User: A tryptophan on a helix of my target, a Barstar family protein, lies among leucines and phenylalanines, facing an 87-residue minibinder.

The target is MKSKASKHTRYVIDASKITDKQSLLSCIQVAFFPHLNECAKNLDAFWDELNSLRNGKILIKNAQILLNTKDDFAQNMLTFLNALKDEGWKIKFKEAKDA

The starting binder is DDDDELEKRINTLSSLAKQIKDMANAGGNAGEIKRKIRELKKKIREFRRKNRHKLSEDQLQRLRQLLFFLFFIYLFVIVFYESSSSQ

Folding the sequences together gives this model.
């Protein structure tokens, strides 16, 4: 019998690393498929590794950057995250209170 | 037998997602790709809703993986094919 808390995968997205559209896609890739070094124009690597993706928790560090930025790519990132939340992913937005 | 039918349906949904991936890799029409994603999302959600009591946890996981992938393709298409000059 496995513990739900000890076996769940936690994916970490550091919003402070998202500075443009390219880094947006790279940040998602690094969070979910950290062993891949593929860039955004190649979806085949994501497809091939999709079976390794476990349902789990997504922690957004420095979330204030996404929530306060009015850039289209930040809004598109939030739309993506909200779509995952609607499908049962657990998403936690952590703002850097100490920063 | 019922599990075989569910597996065939999941494999069909997976094949459709793969077709959308191929369109996105080829630089296809962004509007058409987004429409196909919305249509496939509806199919997956309806299939899940109708069969929730029969689907295993592994099968539910595979459907979540497909939806994740579709949402990522949607974002990919917006970022690369609907490029903005505002940035």
């Amino acid at each position: 019998m496995k513990s739900k808390a000890s076996k769940h995968t936690r994916y970490v997205i550091d919003a402070s690393k998202i500075t443009d559209k390219q880094s947006l896609l790279s940040c998602i890739q690094v969070a979910f498929f950290p062993h891949l070094n593929e860039c955004a124009k190649n979806l085949d690597a994501f497809w091939d590794e999709l079976n390794s993706l476990r349902n789990g928790k997504i922690l957004i560090k420095n979330a204030q950057i996404l929530l306060n930025t009015k850039d289209d790519f930040a809004q598109n990132m939030l739309t993506f995250l909200n779509a995952l939340k609607d499908e049962g992913w657990k998403i936690k937005f952590k703002e850097a209170k100490d920063a | 037998d019922d599990d075989d039918e569910l597996e065939k349906r999941i494999n069909t949904l997976s094949s459709l997602a793969k077709q959308i991936k191929d369109m996105a890799n080829a630089g296809g029409n962004a509007g058409e790709i987004k429409r196909k994603i919305r249509e496939l999302k509806k199919k997956i959600r309806e299939f899940r809703r109708k069969n929730r009591h029969k689907l295993s946890e592994d099968q539910l996981q595979r459907l979540r993986q497909l939806l994740f992938f579709l949402f990522f393709i949607y974002l990919f298409v917006i970022v690369f094919y609907e490029s903005s000059s505002s940035q």

How do they meet?

Expert: That tryptophan is the target's Trp47, contacted by binder helices 1 and 3. Helix 3 lays aromatic side chains along the hydrophobic surface, while helices 1 and 2 reach the target's acidic Asp44 and Glu87, respectively. All structures and binding effects here are computed, not measured.

User: Each step mutates the incumbent, the best binder so far. What do R45K, R48M and F71H do?

Expert: They are predicted to be neutral. On helix 2, Lys45 preserves a salt bridge to target Glu87, while Met48 gives one up. On helix 3, His71 still touches target Phe80 and Ala83, loses Leu84, and hydrogen-bonds to Glu87. The start remains the incumbent.

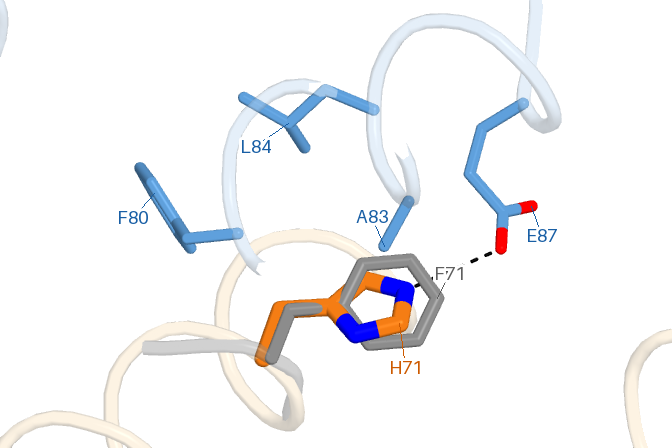
F71H beside target Phe80, Ala83, Leu84 and Glu87, with the old side chain gray, the new one orange and target residues blue. The close-ups each come from a single predicted structure, whose polar contacts are dashed; only those that persist from model to model count as bonds in the text.

User: And S14R with F72L?

Expert: The pair scores level with the incumbent and is not kept. Arg14 on helix 1 reaches target Trp47, which serine only grazed. Leu72 retains target Ile28, Leu43 and Phe46 and trades Leu25 for Phe80, so a smaller hydrophobe seems tolerable.

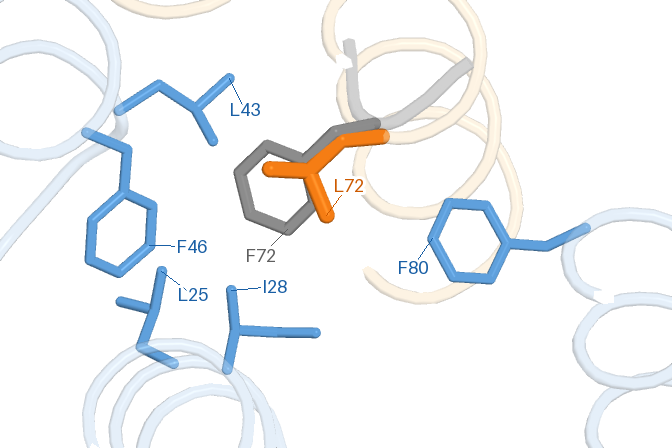
F72L among target Leu25, Ile28, Leu43, Phe46 and Phe80.

User: What about A24P and Q65L?

Expert: Predicted affinity decreases. Leu65 stays against target Leu50 and Leu53 but cannot make glutamine's hydrogen bonds to their backbone. Proline may also distort helix 1, where neighboring Asn25 loses its hydrogen bonds to target Leu43 and Asp44.

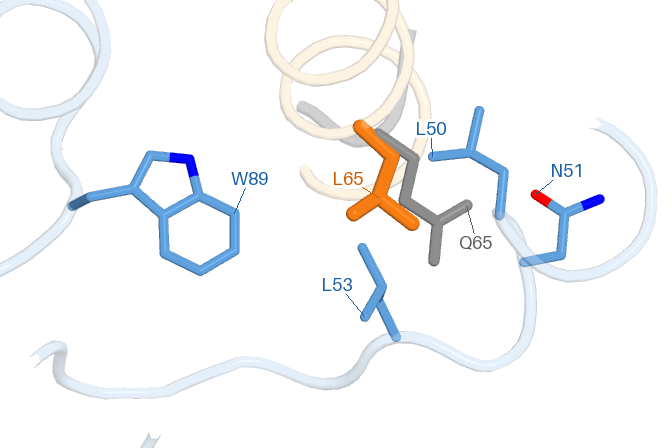
Q65L near target Leu50, Asn51 and Leu53.

User: How do Q61R and Q65R fare?

Expert: They are inferior by the score. On helix 3, Arg61 loses glutamine's contacts with target Leu53 and Arg54, perhaps repelled by the latter's charge. Arg65 hydrogen-bonds to the backbone of target Asn51 and Leu53, so such bonds alone do not secure the score.

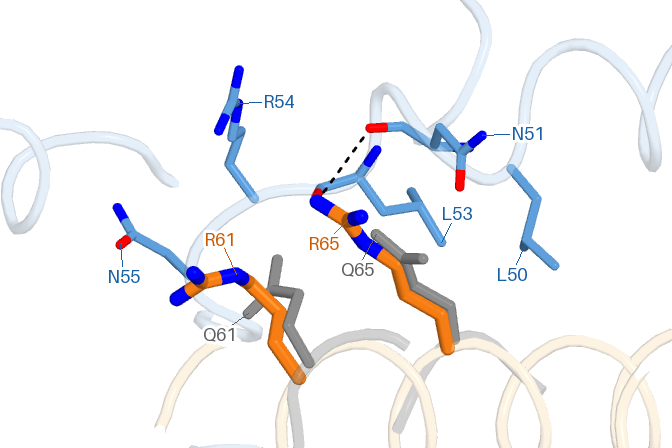
Q65R and Q61R with target Leu50, Asn51, Leu53 and Arg54.

User: Suppose the step is R48E and F69S.

Expert: That is predicted to diminish binding greatly. Phe69 on helix 3 packs against target Phe46, Trp47 and Leu50, whereas little serine loses Phe46. Glu48 turns a salt bridge with target Glu87 into a meeting of like charges. Both lost packing and repulsion could contribute.

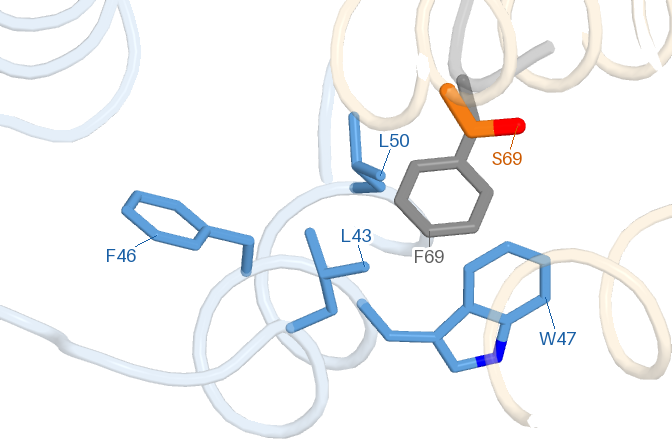
F69S facing target Phe46, Trp47 and Leu50.

User: What comes of K21I, R48F and F72Y?

Expert: This variant scores below the incumbent. Ile21 and Phe48 forfeit salt bridges to target Asp44 and Glu87, though binder Lys18 picks up Asp44. Tyr72 keeps phenylalanine's partners and hydrogen-bonds to the backbone of target Ala40, but its hydroxyl may be costly to bury.

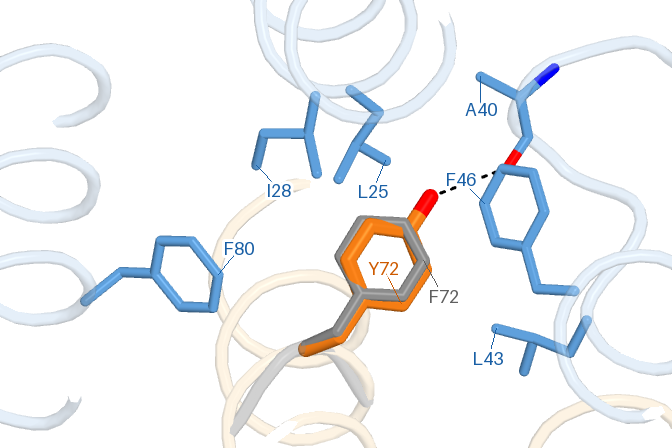
F72Y with target Leu25, Ile28, Ala40, Leu43 and Phe46.

User: Do L66M and F71L matter?

Expert: Predicted affinity is essentially unchanged, so the start stands. Met66 on helix 3 lets go of target Trp47, while binder Ala17 settles against it. Leu71 covers target Phe80, Ala83 and Leu84 without reaching Glu87, suggesting that no ring is needed there.

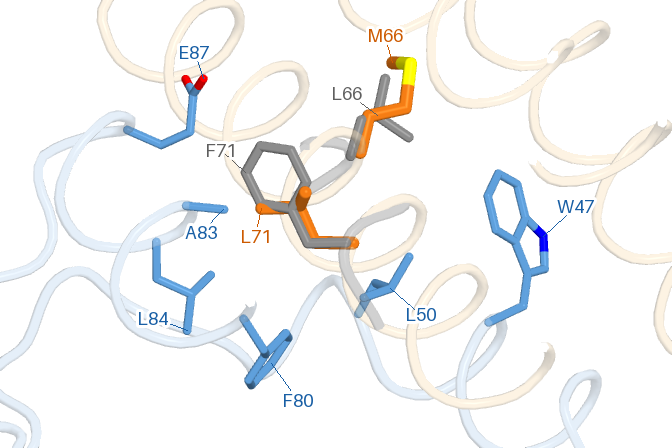
F71L and L66M with target Trp47, Phe80, Ala83 and Leu84.

User: How about A17M, K21R and F69Y?

Expert: They are far inferior by the score. Met17 gains packing on target Trp47, while Arg21 loses it but retains the Asp44 salt bridge. Tyr69 keeps phenylalanine's partners and hydrogen-bonds to the backbone of target Leu43. The contacts do not readily explain so large a fall, though the hydroxyl may fit poorly.

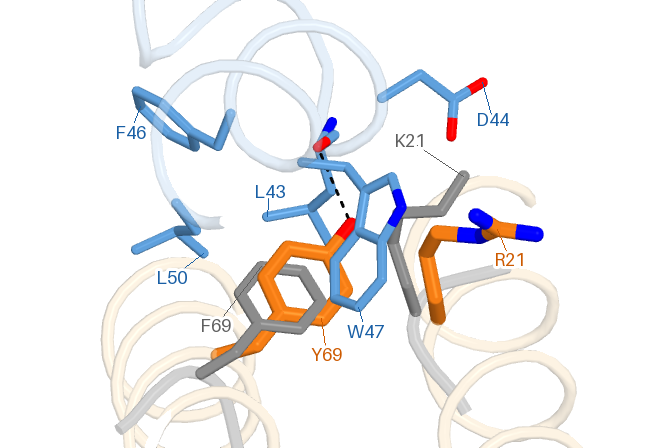
F69Y and K21R by target Leu43, Asp44, Phe46, Trp47 and Leu50.

User: What happens with D3Y, S14R and V79L?

Expert: They are predicted to boost binding, and all enter the new incumbent. Tyr3 on helix 1 makes no lasting target contact, and Arg14 lies against target Trp47. Late in helix 3, Leu79 exchanges target Leu25 for Phe73 and adds a backbone hydrogen bond to target Lys21. Its longer reach may help, but no mutation is isolated.

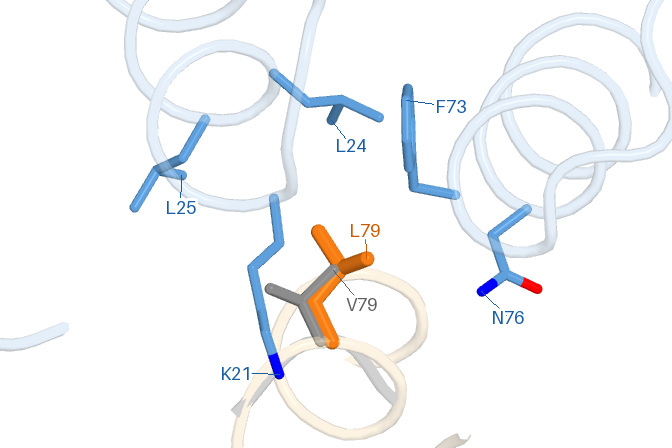
V79L near target Lys21, Leu25 and Phe73.

User: And R14H, F76Y and F80L on that design?

Expert: The result ties with the incumbent, which stays. His14 still meets target Trp47, and Tyr76 keeps target Leu25 and Leu43. Leu80 abandons target Lys21, Gln22 and Leu25, hinting that this end of helix 3 has contacts to spare.

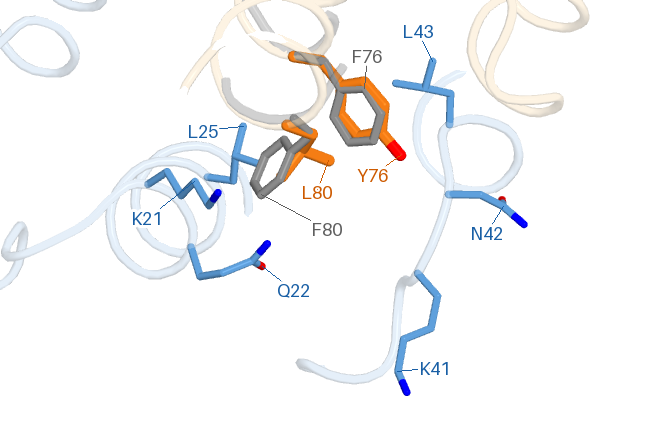
F76Y and F80L with target Lys21, Gln22, Leu25 and Leu43.

User: What of N25T, Q65Y and L75Y?

Expert: Together they are predicted to be deleterious. Shorter Thr25 loses asparagine's hydrogen bonds to target Leu43 and Asp44. Tyr65 leaves target Leu50 and Asn51 for the loop, bonding to the backbone from Leu53 to Asn55. Tyr75 keeps target Phe80 and adds Thr79. The new contacts apparently fail to repay the losses.

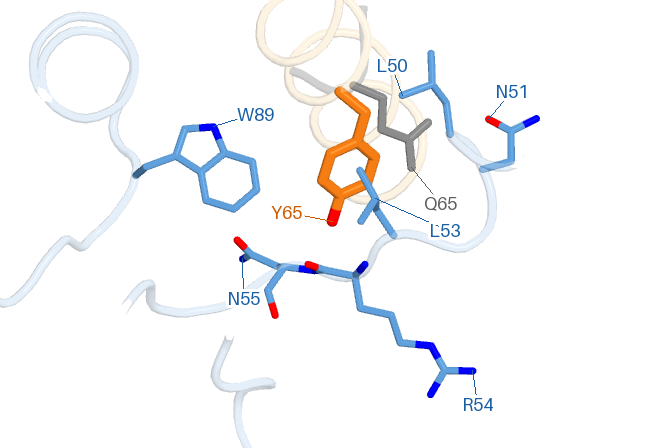
Q65Y with target Leu50, Asn51, Leu53, Arg54 and Asn55.

User: What do R9K and S84P bring?

Expert: They are predicted to be neutral and are dropped. Neither position, in helix 1 and the binder's tail respectively, holds a stable target contact before or after.

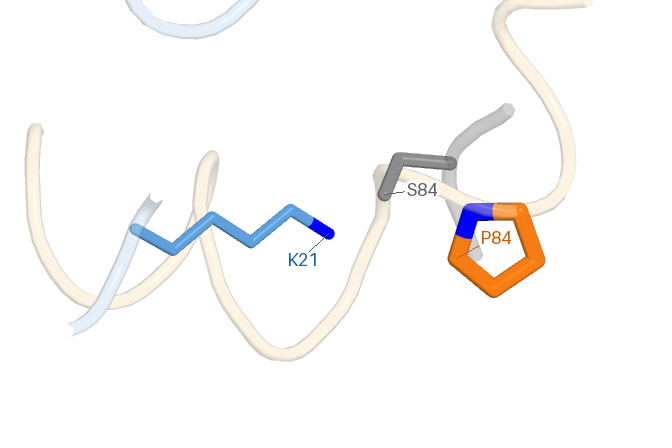
S84P shown with target Lys21.

User: How does the binder take K21A, R64S and F71P?

Expert: It scores about the same, leaving the incumbent in place. Ala21 loses target Trp47 and Asp44, but binder Lys18 takes over the salt bridge. Ser64 only brushes target Asn55, where arginine packed. Pro71 retains target Phe80 and Ala83, a surprising tolerance since proline usually strains helices.

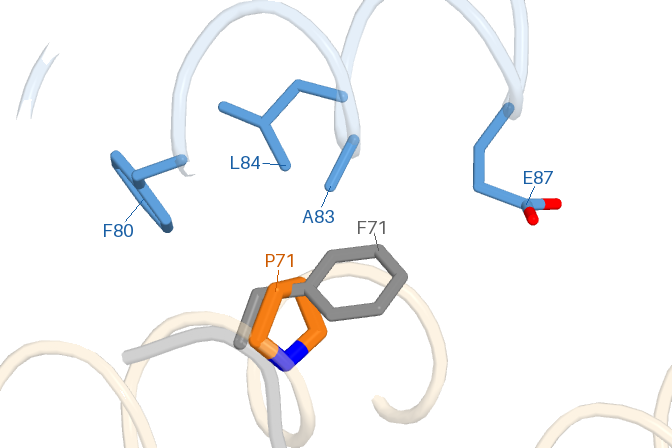
F71P beside target Phe80, Ala83, Leu84 and Glu87.

User: Consider F69L, L75K and L79D.

Expert: Predicted affinity decreases. Leu69 is hydrophobic but misses target Phe46. Lys75 brings a charge beside target Phe80, and Asp79 swaps packing on target Lys21 and Phe73 for a hydrogen bond to Asn76. Charges probably suit this oily surface poorly.

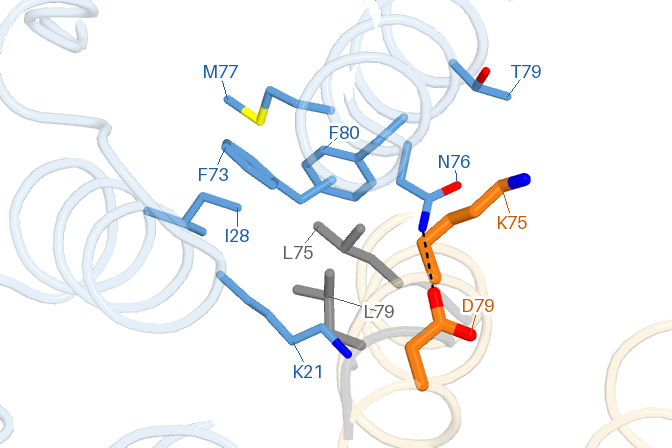
L75K and L79D near target Lys21, Phe73, Asn76 and Phe80.

User: And Q65S with F69H?

Expert: The pair scores far below the incumbent. Ser65 loses packing on target Leu50 and the hydrogen bond to Leu53's backbone. His69 holds target Trp47 but neither Phe46 nor Leu50. Two smaller, polar side chains probably leave this patch underfilled.

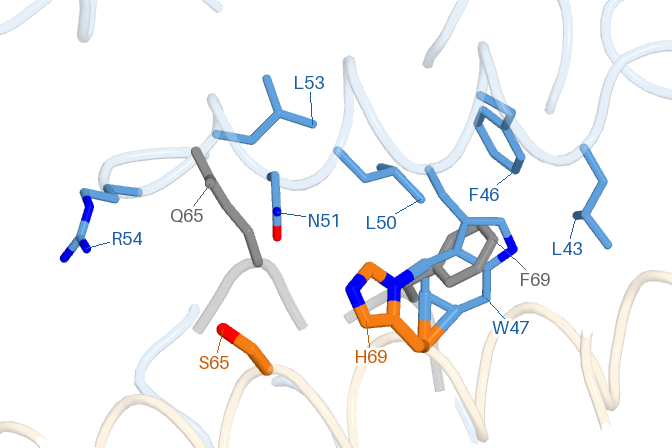
F69H and Q65S facing target Phe46, Trp47, Leu50 and Leu53.

User: What do R64S and I78A yield?

Expert: This design is superior by the score and becomes the incumbent. Both mutations trim helix 3: Ser64 largely withdraws from target Asn55, and Ala78 still touches target Asn76. Binder Gln61 gains packing on target Arg54. Shedding bulk beside polar residues may help, though the contacts do not settle why.

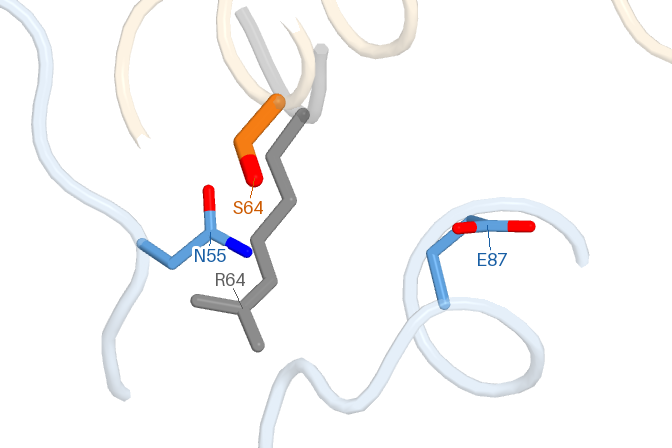
R64S with target Asn55 and Glu87.

User: Which design is best overall?

Expert: The one carrying D3Y, S14R, R64S, I78A and V79L, which scores far above the start and has a confidently predicted interface.

Its sequence is DDYDELEKRINTLRSLAKQIKDMANAGGNAGEIKRKIRELKKKIREFRRKNRHKLSEDQLQRLSQLLFFLFFIYLFVALFYESSSSQ

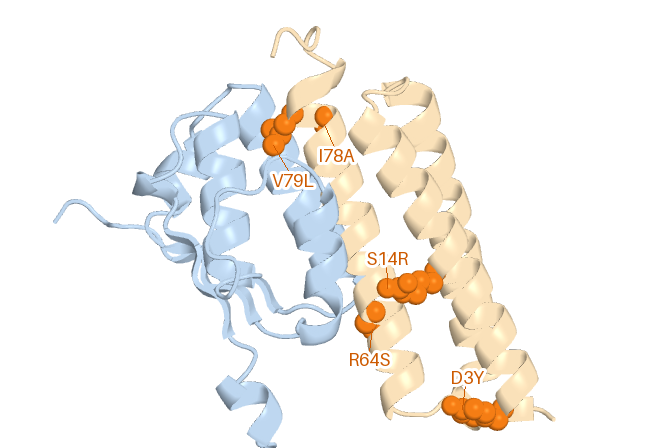
The whole final complex, with the target pale blue, the binder pale orange and side chains that differ from the start as orange spheres.

User: So what does this target want?

Expert: The predictions favor a hydrophobic helix bordered by polar contacts, although grouped mutations make individual assignments inferences. Binder Phe69, against target Phe46, Trp47 and Leu50, and Gln65, bonding to the backbone around target Leu53, look most demanding: every variant replacing either scores lower. Binder Phe68, never varied, spans a broad patch including target Phe32, Phe80 and Trp89.

Elsewhere on the binder, the predictions favor phenylalanine or leucine at 72, leucine at 75 and 79, Asn25 bonding to target Leu43 and Asp44, and basic side chains near target Asp44 and Glu87. Small residues suit 64 and 78 together, while 71 is permissive. Avoid shrinking or adding polarity at 69, charging 75 and 79, and placing an acid opposite target Glu87.